# Nanobody contacts with a Pseudomonadota porin

The target was a porin from Pseudomonadota.

Target sequence: NYNLLFNYKSPWGTLHTLVDVKKWGPRKAQELSIGATVPVTQAGPFRVGYTTVNRSGGPVGSGYADADDSTRVALGYVHEMSKRTALYGTYANISNKGAARSSVLYTTPTGMRGGESSSGLEVGMRHSF

Starting nanobody, numbered sequentially rather than by an antibody scheme: QVQLQESGGGLVQAGGSLRLSCAKSGRDSDDFKLGWFRQAPGKEREFVAAIHMPNGDTNYADSVKGRFTILRDKGMNTAYLQMNSLEPEDTAVYYCAAEIFYFFSGPSETFWGQGTQVTVSS

Folding the sequences together gives this model.
Amino acid sequence: NYNLLFNYKSPWGTLHTLVDVKKWGPRKAQELSIGATVPVTQAGPFRVGYTTVNRSGGPVGSGYADADDSTRVALGYVHEMSKRTALYGTYANISNKGAARSSVLYTTPTGMRGGESSSGLEVGMRHSF
Amino acid sequence: QVQLQESGGGLVQAGGSLRLSCAKSGRDSDDFKLGWFRQAPGKEREFVAAIHMPNGDTNYADSVKGRFTILRDKGMNTAYLQMNSLEPEDTAVYYCAAEIFYFFSGPSETFWGQGTQVTVSS
Repeated sequence: NYNLLFNYKSPWGTLHTLVDVKKWGPRKAQELSIGATVPVTQAGPFRVGYTTVNRSGGPVGSGYADADDSTRVALGYVHEMSKRTALYGTYANISNKGAARSSVLYTTPTGMRGGESSSGLEVGMRHSF
Repeated sequence: QVQLQESGGGLVQAGGSLRLSCAKSGRDSDDFKLGWFRQAPGKEREFVAAIHMPNGDTNYADSVKGRFTILRDKGMNTAYLQMNSLEPEDTAVYYCAAEIFYFFSGPSETFWGQGTQVTVSS
């Protein structure tokens, strides 16, 4: 198992990349994420992200067969009230293929079938230490 | 998975000094804070100090300002808590914490160390 993070800072914002590979027994999940953080206001950035998870090595119907992939697209805004406190809003859509069951809030909804898409809006406040 | 390795606790006389360290390993992260909380017997866990690993910004509880200093080594993903002028009231189990920030998500995620005992005697 390993991950690689790459960030490129520029005057327009920051480009983020992540590659993450997890293996256990015959099963494998490969995640590729690309995103941008754009300072659109003095109070905080706009964020966009695109993530794919390619799965393999599992039996058909297990969620880890070769066709059991997921894609997530997200947009968000962070309003920084202070160095330790921020408000945030994130909209995301996840498309699942085969028996994949990833969800926009990282929990599978009750009754969700494999291969279903979901959309969600998350708003909240973060207090950092 | 994120793992935190703490060290540096022990017994010290009042007025003495100790240095705690906390090293983060496991999943690579580019935006996180390391910090310490402490819990004395019969009391709730309380914040002590934290440092933002990318930019070095620090935050301290009022009760330790001027006596404790938090420092970072970015290359080792490690933070150090230098505790000077220790008092018996500083006696507690000290827990390292890591708060991880994600570019694609609003919420952060917090991980905890196992804790190390600091005992300050008269």

All structures and outcomes here were computed, not measured in an assay.

## CDR3 and the target's C-terminal end

The first candidate carried S105→Y in CDR3, where the serine only grazed target R47. Predicted affinity worsened. No reliable pose emerged, and the starting design remained the current lead. A large aromatic ring may not fit in place of this small polar side chain.

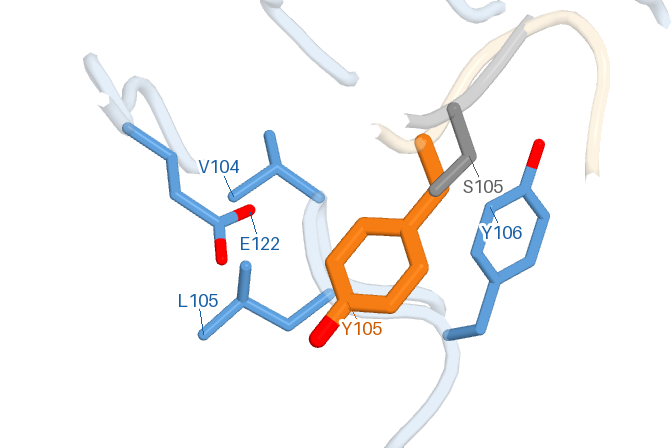
S105→Y near target V104, L105, Y106 and E122, with the old side chain gray, the new one orange and target residues blue. Dashes in these pictures mark polar contacts in a single prediction; the text follows the consensus of the predictions, so the two can differ.

The next candidate combined L34→H/A50→V/A98→L around target F129, which binder A50 packed against and L34 and A98 scarcely reached. It was predicted to underperform the current lead by a wide margin and had no dependable pose. Added bulk or polarity may have disturbed the surface that receives F129, although no single edit could be blamed.

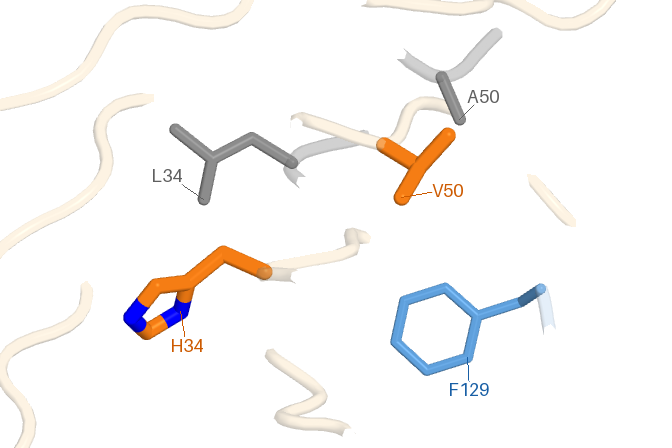
A50→V and L34→H beside target F129.

F101→L replaced a CDR3 ring that lay against target R126 and S128. Judged against the current lead, it greatly diminished predicted binding. The complex could not be modelled with confidence. Leucine is also hydrophobic, so the flat aromatic face, suited to stacking against arginine, was probably what mattered.

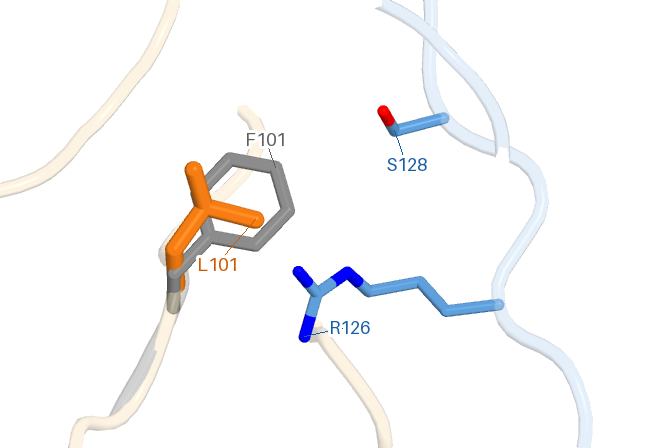
F101→L beside target R126 and S128.

## CDR1 and the CDR3 contacts with target R126

D30→F/E99→A/T110→E edited two loops at once. In CDR1, D30 had packed on target L5 and hydrogen-bonded to N7. In CDR3, E99 had touched target S128 and F129 and hydrogen-bonded to the latter's backbone, while T110 barely met F129. With these edits, affinity was expected to rise, and the candidate became the current lead.

Binder F30 now rested on target N7, T14 and H16, A99 retained contact with F129, and E110 stayed peripheral. Binder D31 gained a salt bridge to target R47, and T58 and N59 engaged target K83. In exchange, binder R27 lost its salt bridge to target D20, G106 its backbone bond to R126, and P107 its packing on Y88. The ring's broader coverage of the strands may have helped, but the edits were never separated.

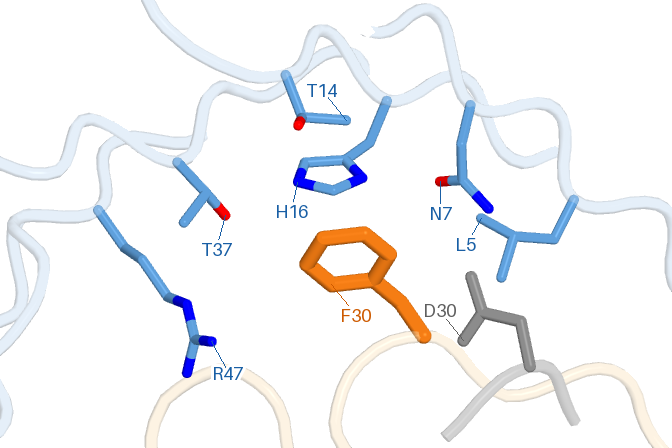
D30→F among target L5, N7, T14, H16, T37 and R47.

S108→V altered a CDR3 serine in marginal contact with target R126, H127 and S128. The edit appeared beneficial to predicted binding and was carried forward. The valine packed on target R126, which also gained a salt bridge from binder D31. A small branched hydrophobe plausibly suited the aliphatic stem of the arginine better than a hydroxyl did.

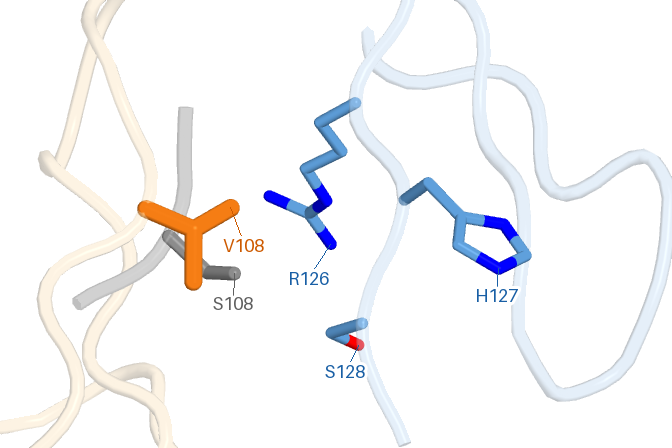
S108→V beside target R126, H127 and S128.

Y102→P came next, at a tyrosine that by then only brushed target R47 and Y106. Modelled affinity improved, making this candidate the current lead. The proline packed on target R126 and formed a backbone hydrogen bond with it. The backbones of binder F104 and G106 also bonded to R126, and S105 bonded to target E122, while D31 and F101 gave up their R126 contacts. Proline restricts backbone rotation and may have held CDR3 in a shape that presented several carbonyls to the arginine.

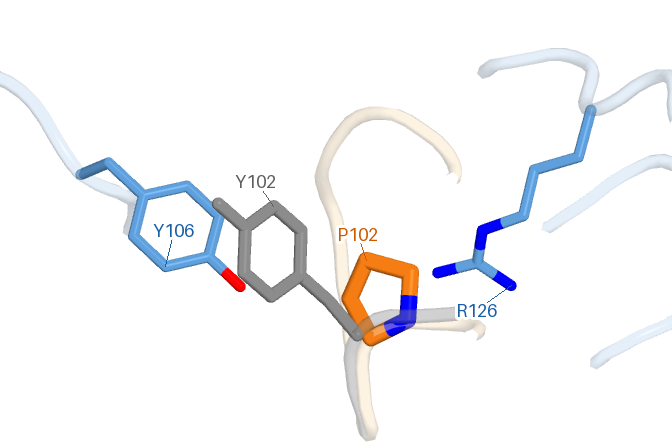
Y102→P near target Y106 and R126.

R27→I/D31→N/P102→S changed an arginine that hardly touched target N3, the aspartate paired with target R47, and the proline on target R126. The candidate was predicted to fall far short of the current lead and yielded no trustworthy pose. Loss of the salt bridge and a looser CDR3 were both plausible causes, but could not be distinguished.

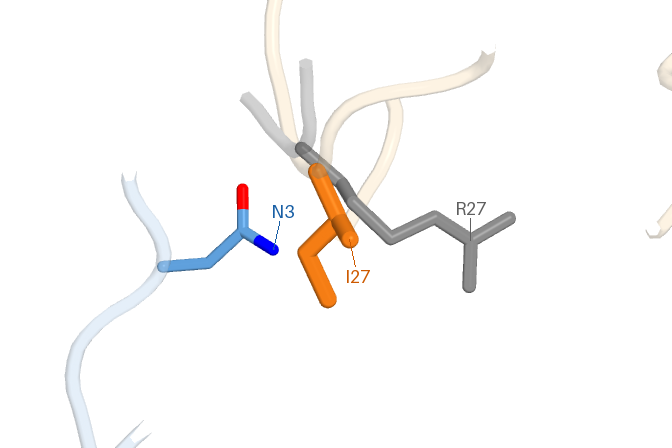
R27→I near target N3, with the variant laid onto the earlier design's pose.

## CDR1 and CDR2 around the target's N-terminal strand and loops

In D28→S/A50→N/G106→R, the original aspartate had bonded to target N3 and L5 and packed on L5, the alanine had touched F129, and the glycine backbone had bonded to R126. Relative to the current lead, computed binding was much weaker. No convincing pose remained. A polar amide beside target F129 or a bulky positive side chain near target R126 could each have been responsible.

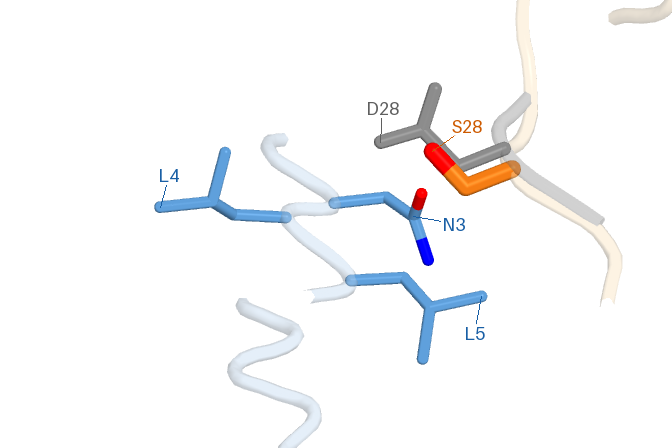
D28→S near target N3, L4 and L5, with the variant laid onto the earlier design's pose.

D28→E lengthened the same aspartate on target N3 and L5 while keeping its charge. Affinity was expected to hold steady, and the current lead stood. Glutamate reproduced both hydrogen bonds and the packing, suggesting room for an extra methylene. Elsewhere, binder S105 gained packing on target E122, while F30 lost packing on T37 and D31 on R47.

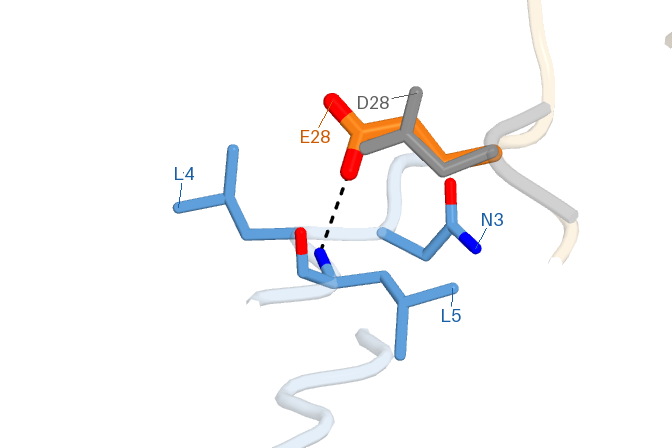
D28→E beside target N3, L4 and L5.

H52→R edited a CDR2 histidine with no consistent target contact. It appeared inconsequential for predicted binding and was not retained. The arginine formed a salt bridge with target E80 and binder V108 reached target S128, but the same F30 and D31 packing was lost. The new ion pair may have done little more than repay the cost of shedding water.

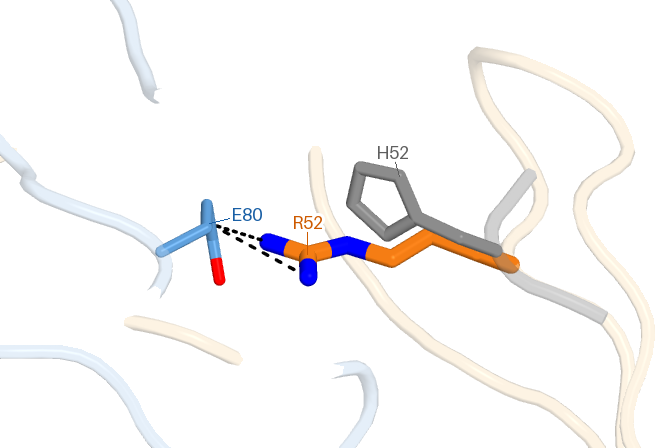
H52→R beside target E80.

## The CDR3 tip against the strands

S29→G/S105→N/G106→M replaced a serine that skimmed target L5, a serine that packed on Y88 and hydrogen-bonded to T90 and E122, and the glycine bonded to R126. Predicted affinity worsened sharply. The candidate had no reliable pose. Larger residues at binder positions 105 and 106 may have crowded the tip, though the CDR1 glycine could also have contributed.

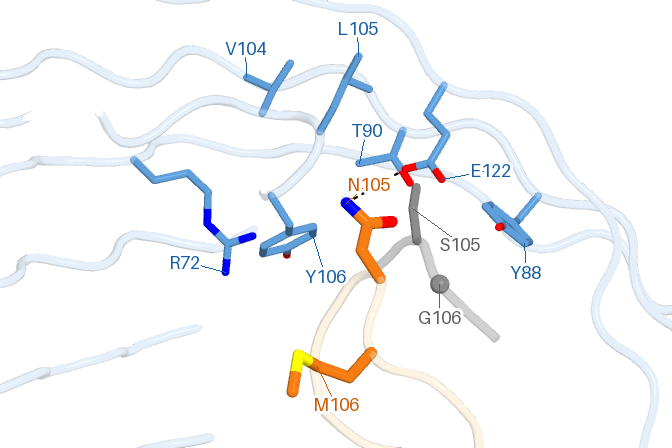
S105→N and G106→M near target R72, Y88, T90, V104, L105, Y106 and E122.

F104→S removed a ring that spread across target R47, V48, G49, A74, L75, G76 and T90, from a residue whose backbone bonded to R126. This binder was predicted to underperform the current lead severely. The serine merely grazed target R72. Binder D31 and F101 returned to target R126, but P102 lost its bond there, D28 its bond to N3, and D31 its packing on R47. The target's small glycine and alanine residues probably leave a hollow that phenylalanine fills and serine cannot.

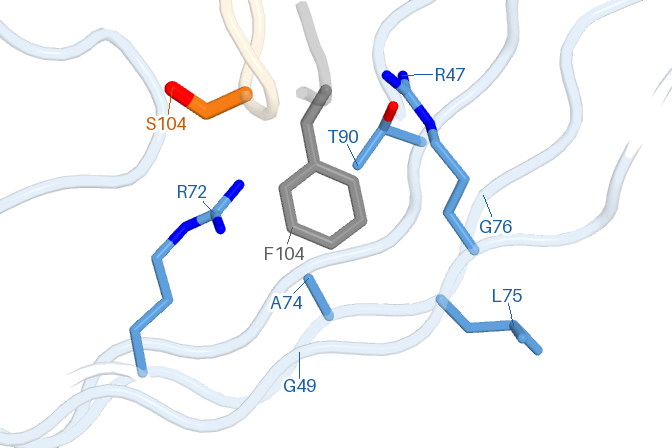
F104→S among target R47, G49, R72, A74, L75, G76 and T90.

G106→W changed only the glycine whose backbone bonded to target R126. Compared with the current lead, it conferred far poorer predicted binding, with no credible pose. Together with the arginine and methionine candidates, this suggested that the turn had little room for a side chain or needed backbone angles favored by glycine.

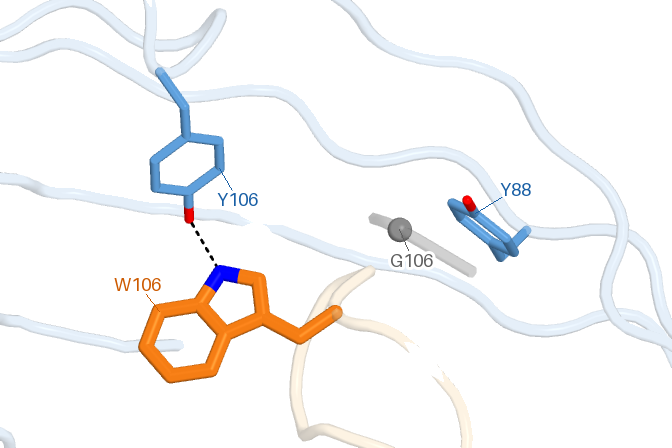
G106→W near target Y88 and Y106.

## The periphery of the interface and the base of CDR3

R27→Y/L34→P/P102→Y altered residues in faint contact with target N3 and F129, respectively, and the proline on R126. With these edits, affinity was expected to fall steeply. No pose could be assigned confidently. Restoring the tyrosine presumably undid the earlier gain, and proline at binder position 34 may have disrupted the nanobody's own strand, but their shares were unresolved.

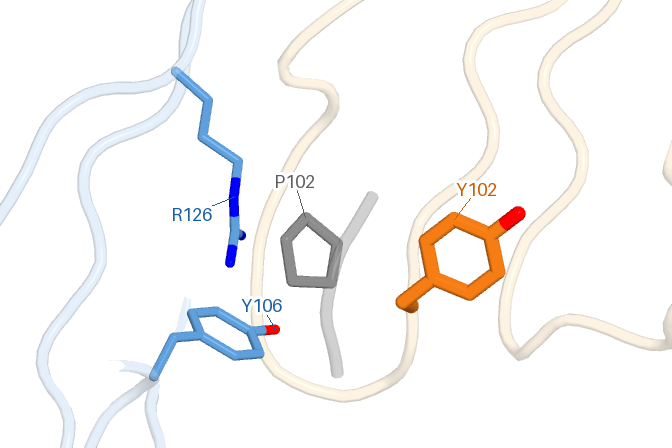
P102→Y near target Y106 and R126, with the variant laid onto the earlier design's pose.

A98→W enlarged an alanine at the base of CDR3 that scarcely met target F129. The edit appeared strongly detrimental to predicted binding. Tryptophan engaged F129 no better. Binder F30 lost packing on target T14 and T37, and D31 on R47, while D28 gained packing on N3 and S105 on E122. These shifts did not clearly explain so large a decline, which may have reflected crowding within the nanobody.

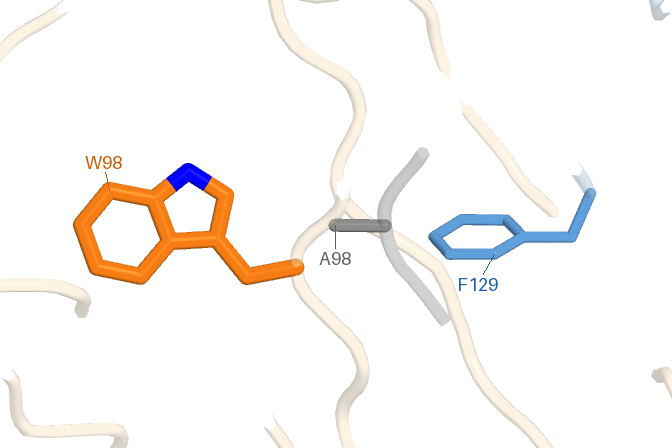
A98→W near target F129.

D28→K reversed the charge of the CDR1 residue that bonded to target N3 and L5. Predicted affinity was maintained, and the current lead was kept. Lysine preserved the backbone bond to N3 and the packing on L5, although the bond to L5 disappeared, as did that between binder G106 and target R126. Since glutamate was also tolerated, backbone pairing probably mattered more here than charge.

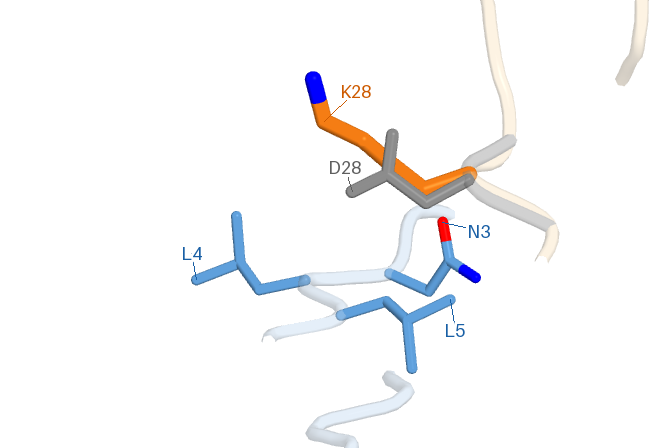
D28→K beside target N3, L4 and L5.

## What the target favors in a binder

The best design carried D30→F/E99→A/Y102→P/S108→V/T110→E. Its predicted binding was far better than that of the starting nanobody, and its interface was modelled with moderate confidence.

Final sequence: QVQLQESGGGLVQAGGSLRLSCAKSGRDSFDFKLGWFRQAPGKEREFVAAIHMPNGDTNYADSVKGRFTILRDKGMNTAYLQMNSLEPEDTAVYYCAAAIFPFFSGPVEEFWGQGTQVTVSS

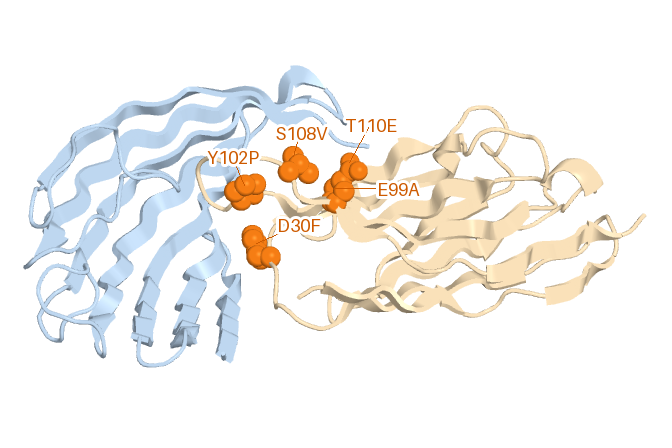
The whole final complex, with the target pale blue, the binder pale orange and side chains differing from the start as orange spheres.

The predictions favored a CDR3 shaped around target R126, with proline at binder position 102, glycine at 106 and a small hydrophobe at 108. They also favored aromatic rings at 101, against target S128, and at 104, over G49, A74 and G76. Serine at 105 suited target T90 and E122.

Target F129 sat against binder K33, F37, F47, A50, A97 and A99. In CDR1, binder F30 covered target T14 and H16, and D31 paired with R47, although neither was edited alone. Binder position 28 tolerated either charge, and an added salt bridge from 52 brought no predicted gain.

The predictions argued against shrinking the rings at binder positions 101 and 104, removing the proline at 102, or adding bulk at 98, 105 or 106.